Designing a minibinder against a DtxR family transcriptional regulator from Tissierellia

Target sequence: MSKSESQEMYLKTILLLRLGNQTSRSVDVANELGYSKASVSRAVSLLKGEKLIEVVEGGEIVFTNKGKEKALSVLERYKVLVKILKKLGLDDEEADEEACKLEHVIGDELYAKLKEFSEREDG

Starting binder: VEYLTVEEVRRIVRRARNEDATIFGLRLLRRAKREGRVSAEYVRRNLPPSAAEFLEYVEEELARR

The two are predicted to dock like this:
Amino acid sequence: MSKSESQEMYLKTILLLRLGNQTSRSVDVANELGYSKASVSRAVSLLKGEKLIEVVEGGEIVFTNKGKEKALSVLERYKVLVKILKKLGLDDEEADEEACKLEHVIGDELYAKLKEFSEREDG
Amino acid sequence: VEYLTVEEVRRIVRRARNEDATIFGLRLLRRAKREGRVSAEYVRRNLPPSAAEFLEYVEEELARR
């Protein structure tokens, strides 16, 4: 997994915790992903250095505007891809796995067409 | 402590009625596959409001036993 793809996975994870009204400290991210605290701590430091997140008093992770926009974009791509893949006959596990791979690599033009396709009714 | 098996989580996820519930369910499934199970308590405590339907599904799975 590339550095950019890894950062997108972390941003999406933080966003999901926050949208679910869960705490979003480094330990919470580690528990969600099943990763070591050391690995997550390094990733959080990198995201801070790129001004995608901030860590406030108490260790809670919050988004900058840039980080939130990026996290929302990745989450939207994930949702669209899961929907399409399930329509194509993949089960939940397969759709989740493949969507997580694709969400980082598809180009903007292809994504726009996939999103449009996902909104059509079969009929 | 009551636990859901991977298969019980799969059944719950298939019943999701909205996109947020589907996403939460896929998170549960990843956890269940990694750990071999997921506690019903964990689900109840971490359930986002948009996936509230899962409370009913969890209780139904536990009642099938």

All structures here are computed, and each effect comes from comparing predicted interfaces, not from measurement.

Design 1. The replacement is L26F. In the starting binder, our first reference, L26 on helix 2 rests against target V82, D92 and D96. As long as L26F is included, the binder is predicted to fall far short of the reference. No reliable pose emerges, and the rigid ring may be too bulky for this spot.

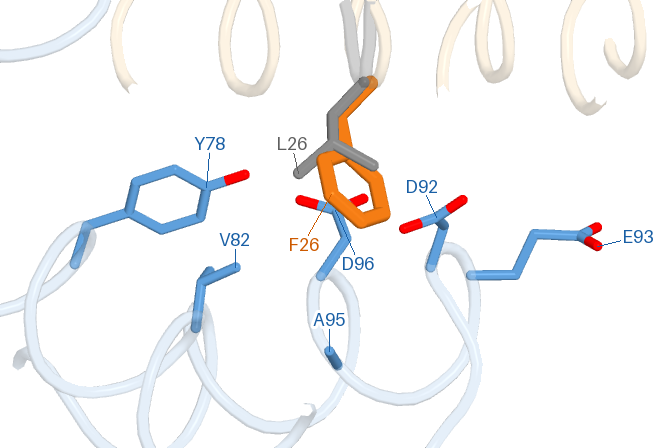
L26F overlaid on the earlier pose near target V82, D92 and D96, with the old side chain gray, the new one orange and target residues blue. The close-ups each come from a single predicted structure, whose polar contacts are dashed; a bond that most other predictions lack is treated as absent in the text.

Design 2. E19L changes a helix 2 glutamate that lies against target K79. This binder is predicted to bind far more weakly than the reference, and its placement is uncertain. Leucine probably gives up a favorable charge beside the lysine.

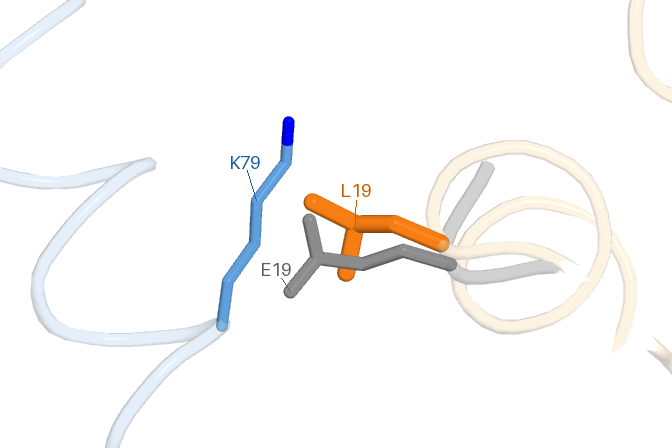
E19L overlaid on the earlier pose, with target K79.

Design 3. T22W, I23E, R30Y and Y42T come together. Binder T22 grazes target K86, I23 sits against Y78 and K79, R30 forms a salt bridge with D96, and Y42 brushes Q22 and E32. Following these replacements, the complex shows severely impaired predicted binding, with no dependable pose. Lost hydrophobic contact at 23 and lost charge at 30 are both plausible causes.

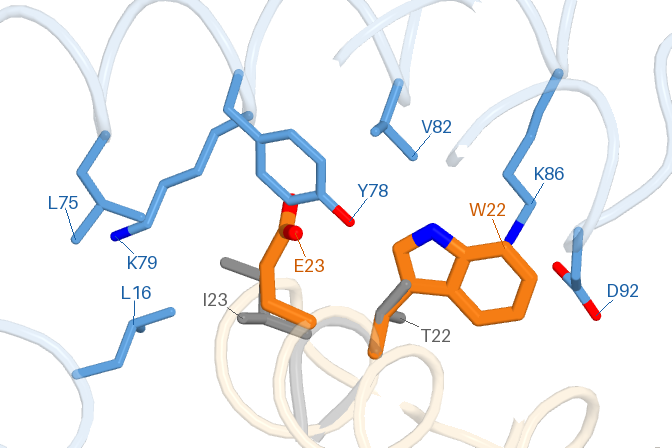
I23E and T22W overlaid on the earlier pose, near target Y78, K79 and K86.

Design 4. R14L and R34D remove two binder arginines. R14 hardly reaches target D92, while R34 hydrogen-bonds to the N31 backbone and leans on G34. Compared with the reference, the pair produces much looser modelled binding. The pose is unresolved, but aspartate cannot donate that hydrogen bond and may be repelled by target E32.

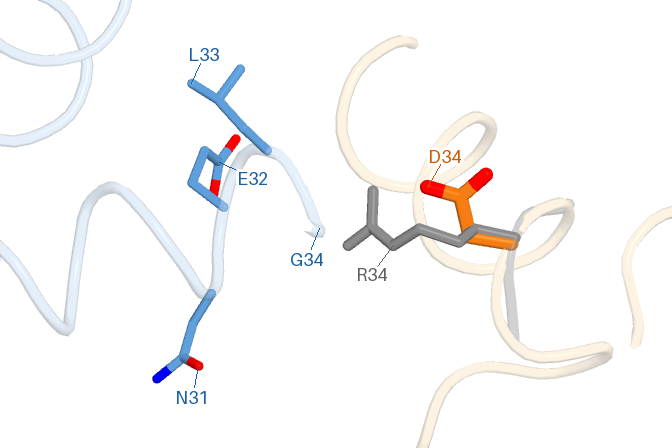
R34D overlaid on the earlier pose, with target N31 to G34.

Design 5. R30G removes the side chain that lies along target D96 and pairs with its charge. With R30G included, the binder is expected to underperform the reference badly. It has no convincing pose. Glycine cannot make the salt bridge and may also destabilize helix 2.

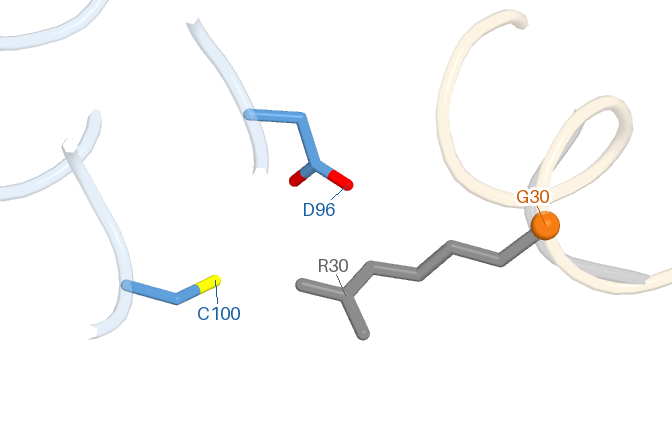
R30G overlaid on the earlier pose, with target D96 and C100.

Design 6. L29F and R30D alter neighbors that touch target E93 and D96, respectively. Predicted binding is far weaker than the reference's, and docking is uncertain. An aspartate facing D96 likely turns attraction into repulsion, though the phenylalanine may contribute too.

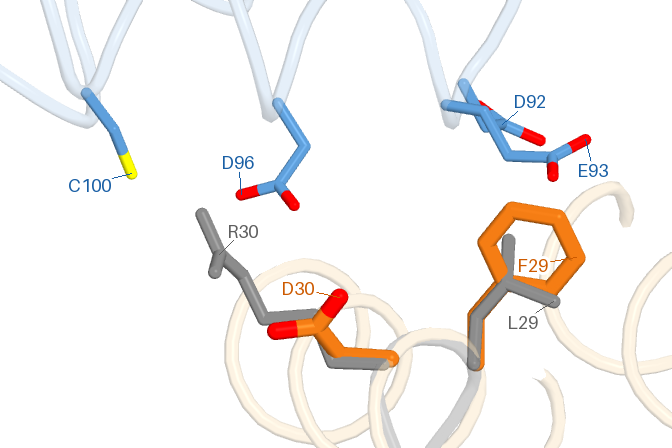
R30D and L29F overlaid on the earlier pose, near target E93 and D96.

Design 7. R30H again changes the partner of target D96, and N46D changes a helix 3 residue that hydrogen-bonds to target Q22. Following both, the complex shows impaired computed binding and no trustworthy pose. Histidine is shorter than arginine and mostly neutral, so it probably pairs poorly with D96. The share due to N46D is unknown.

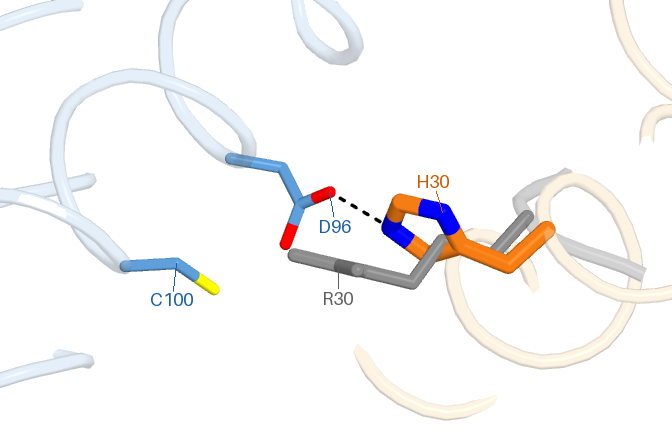
R30H with target D96 and C100.

Design 8. F24Q on helix 2 and L55R on helix 4 replace residues with no steady target contact. Together they produce tighter predicted binding, and this design becomes the reference. Binder Q24 hydrogen-bonds to the backbone of target L16, which phenylalanine's side chain cannot do, while R55 stays out of contact. Binder R27 settles against target E32 but loses its bond to Q22, and V13 leaves D92. The new bond may explain the gain, although neither replacement is tested alone.

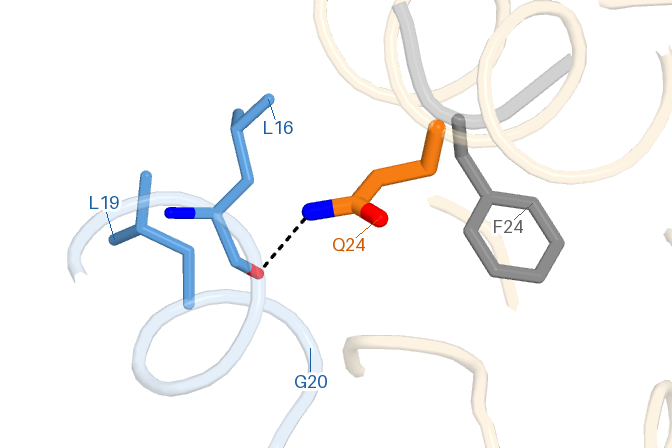
F24Q with target L16, L19 and G20.

Design 9. The replacements are R27T, N46V, L47R and P48H. Binder R27 touches target L16 and forms a salt bridge with E32, N46 bonds to Q22, L47 skims G20 and N21, and P48 rests on G20. With these included, the binder is predicted to trail the reference by a wide margin. No firm pose results, possibly because both the salt bridge and the Q22 bond are forfeited.

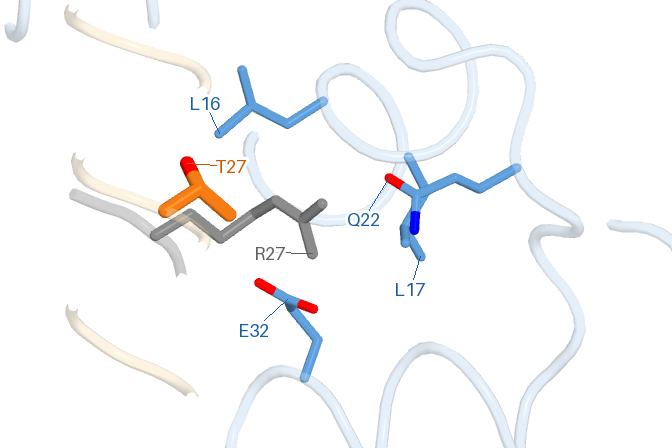
R27T with target L16, L17, Q22 and E32.

Design 10. Next come E19M, L29F, Y42F and N46H. Binder E19 and L29 touch target K79 and E93, while Y42 and N46 hydrogen-bond to E32 and Q22. This binder is modelled as binding far more weakly and cannot be placed reliably. Losing the charge at 19 or the hydroxyl at 42 could be responsible.

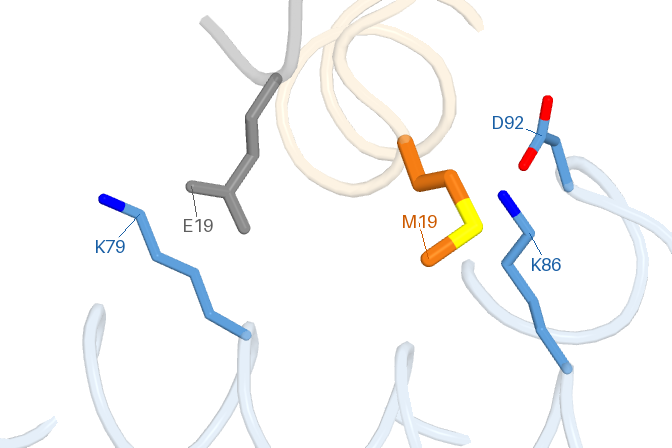
E19M overlaid on the earlier pose, with target K79, K86 and D92.

Design 11. N46T stands alone, changing the asparagine that lies against target Q22 and bonds to it. Following N46T, the complex shows improved predicted binding, giving a new reference. Threonine keeps the hydrogen bond, and binder Y42 now contacts Q22 and bonds to it through its backbone. The compact side chain may let helix 3 sit closer.

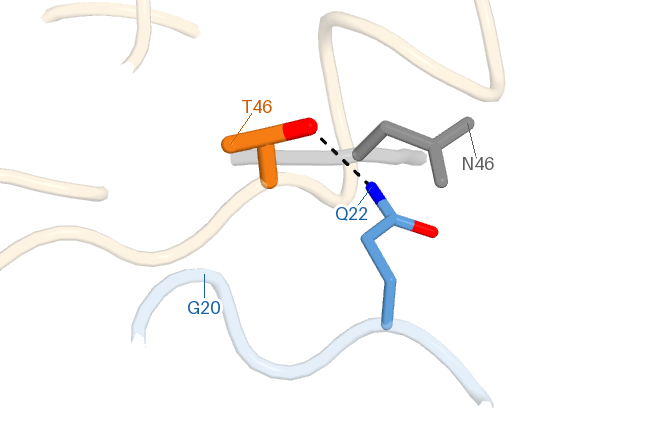
N46T with target G20 and Q22.

Design 12. Here we have D20Q, Q24F, S39D and L47P. Binder D20 forms a salt bridge with target K79, Q24 bonds to the L16 backbone, and S39 has no lasting contact. L47 touches target N21 and shares a backbone hydrogen bond with G20. The set produces much looser predicted binding, without a credible pose. Several polar links are probably lost at once, and proline, lacking a backbone NH, may disturb the loop.

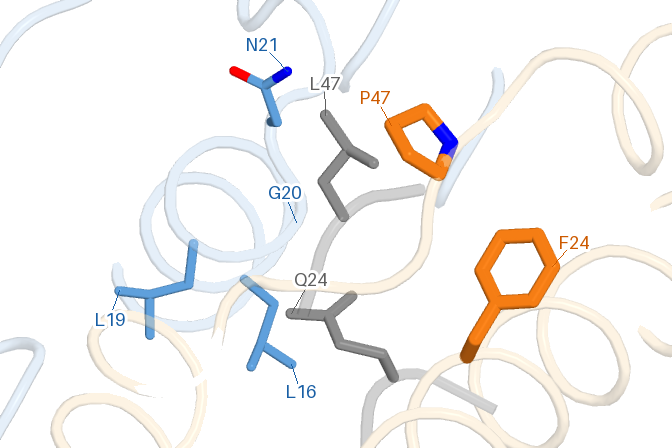
L47P and Q24F overlaid on the earlier pose, near target L16, G20 and N21.

Design 13. I23W, R27K, R34Q and E35Q all lie on helix 2. I23 contacts target Y78 and K79, R27 contacts L16 and E32, R34 bonds to the N31 and E32 backbones, and E35 grazes N31. With these included, the binder is expected to do far worse than the reference. Its pose is uncertain, but tryptophan may crowd Y78, and the shorter residues at 27 and 34 may miss their partners.

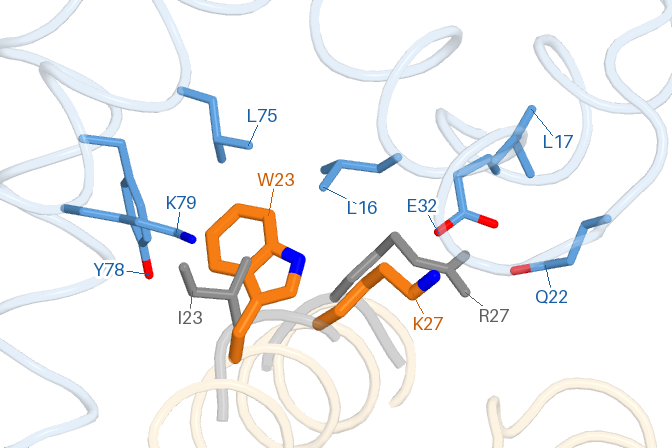
R27K and I23W near target L16, E32, Y78 and K79.

Design 14. This design combines V9L, T22Y, R31K and E56R. Binder V9 and E56 have no steady contact, T22 just reaches target D92, and R31 touches N31 and pairs with E32. The binder is predicted to bind more strongly and becomes the reference. Y22 lies against target D92 and hydrogen-bonds to it and K86, while K31 trades the salt bridge for bonds to N31. L9 and R56 remain off the interface. Elsewhere, binder R10 and K33 gain contact with target E93, R34 shifts a backbone bond from N31 to L33, E19 leaves K79, and Y42 loses its bond to Q22. Tyrosine's reach and hydroxyl plausibly help, but no replacement is isolated.

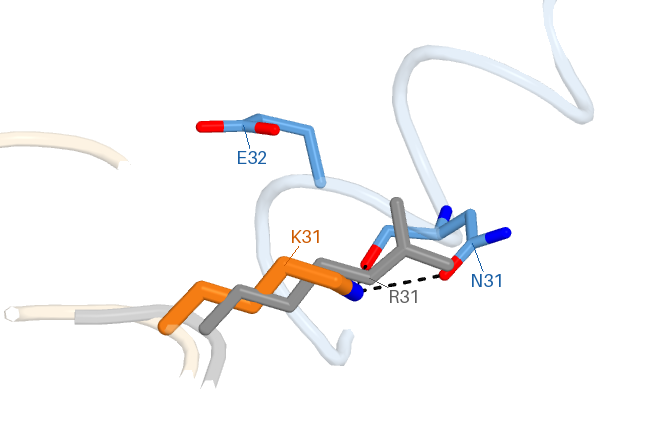
R31K with target N31 and E32.

Design 15. R10K changes a helix 1 arginine that rests on target E93 and forms a salt bridge with it. Following R10K, predicted binding is essentially unchanged, and the reference stays. Lysine keeps both interactions, suggesting that either long, positive side chain suits this site.

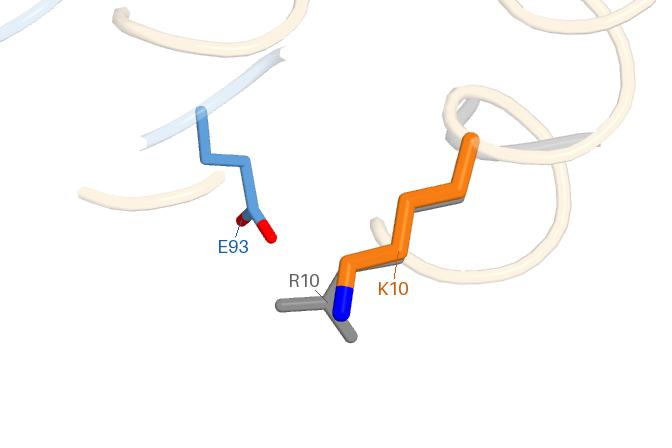
R10K with target E93.

Design 16. K31Y and K33L replace binder lysines that hydrogen-bond to target N31 and pair with E93, respectively. They produce far looser computed binding, with no settled pose. Removing two positive charges beside an acidic surface is a likely reason.

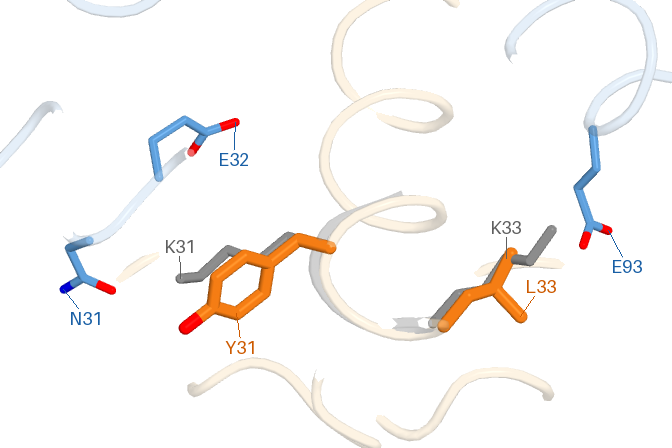
K31Y and K33L overlaid on the earlier pose, with target N31, E32 and E93.

Design 17. L26Q changes the leucine against target D92 and D96, and K31R changes the lysine bonded to N31. With both included, the binder is predicted to underperform the reference greatly. Q26 touches D96 and bonds to the D92 backbone, while R31 keeps only the backbone bond to N31. Binder E19 pairs with target K79 and Y22 meets V82, but Y22 loses K86 and I23 loses Y78. A polar residue at 26 may unsettle the neighboring contacts, though K31R could share the cost.

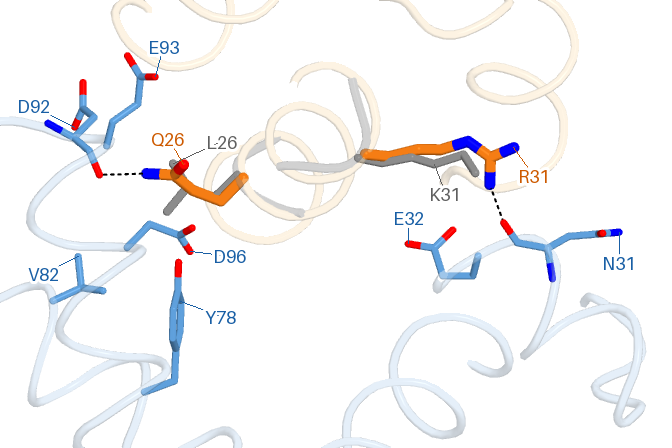
L26Q and K31R near target N31, D92 and D96.

Design 14 is the best overall, with far better predicted binding than the start and a confidently modelled interface. It carries V9L, T22Y, F24Q, R31K, N46T, L55R and E56R.

Final binder: VEYLTVEELRRIVRRARNEDAYIQGLRLLRKAKREGRVSAEYVRRTLPPSAAEFRRYVEEELARR

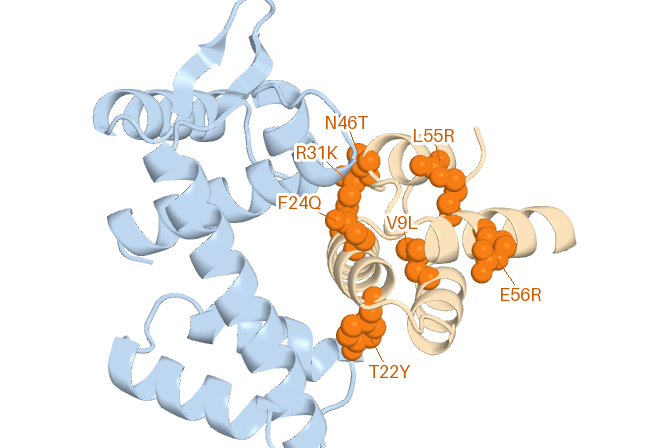
The final complex, with the target pale blue, the binder pale orange and the changed side chains as orange spheres.

For this target, the predictions favor an interface carried by binder helix 2, with long, positive side chains facing the target's acids: R27 at E32, R30 at D96 (despite nearby target K12), and K33 and arginine or lysine at 10 at E93. They favor medium-sized aliphatic residues at 23, against target Y78 and K79, and at 26, against D92 and D96. Hydrogen bonds come from binder Y22 to target K86 and D92, K31 to N31, R34 to the E32 and L33 backbones, and Y42 to E32. Binder Q24 and T46 arrive with predicted gains, although their bonds are not among the final design's steady contacts.

The clearest things to avoid, each tested alone, are phenylalanine at 26, leucine at 19 and glycine at 30. Combined replacements also argue, less directly, against a polar residue at 23 or 26 and against stripping positive charge from the face that meets the target's acids.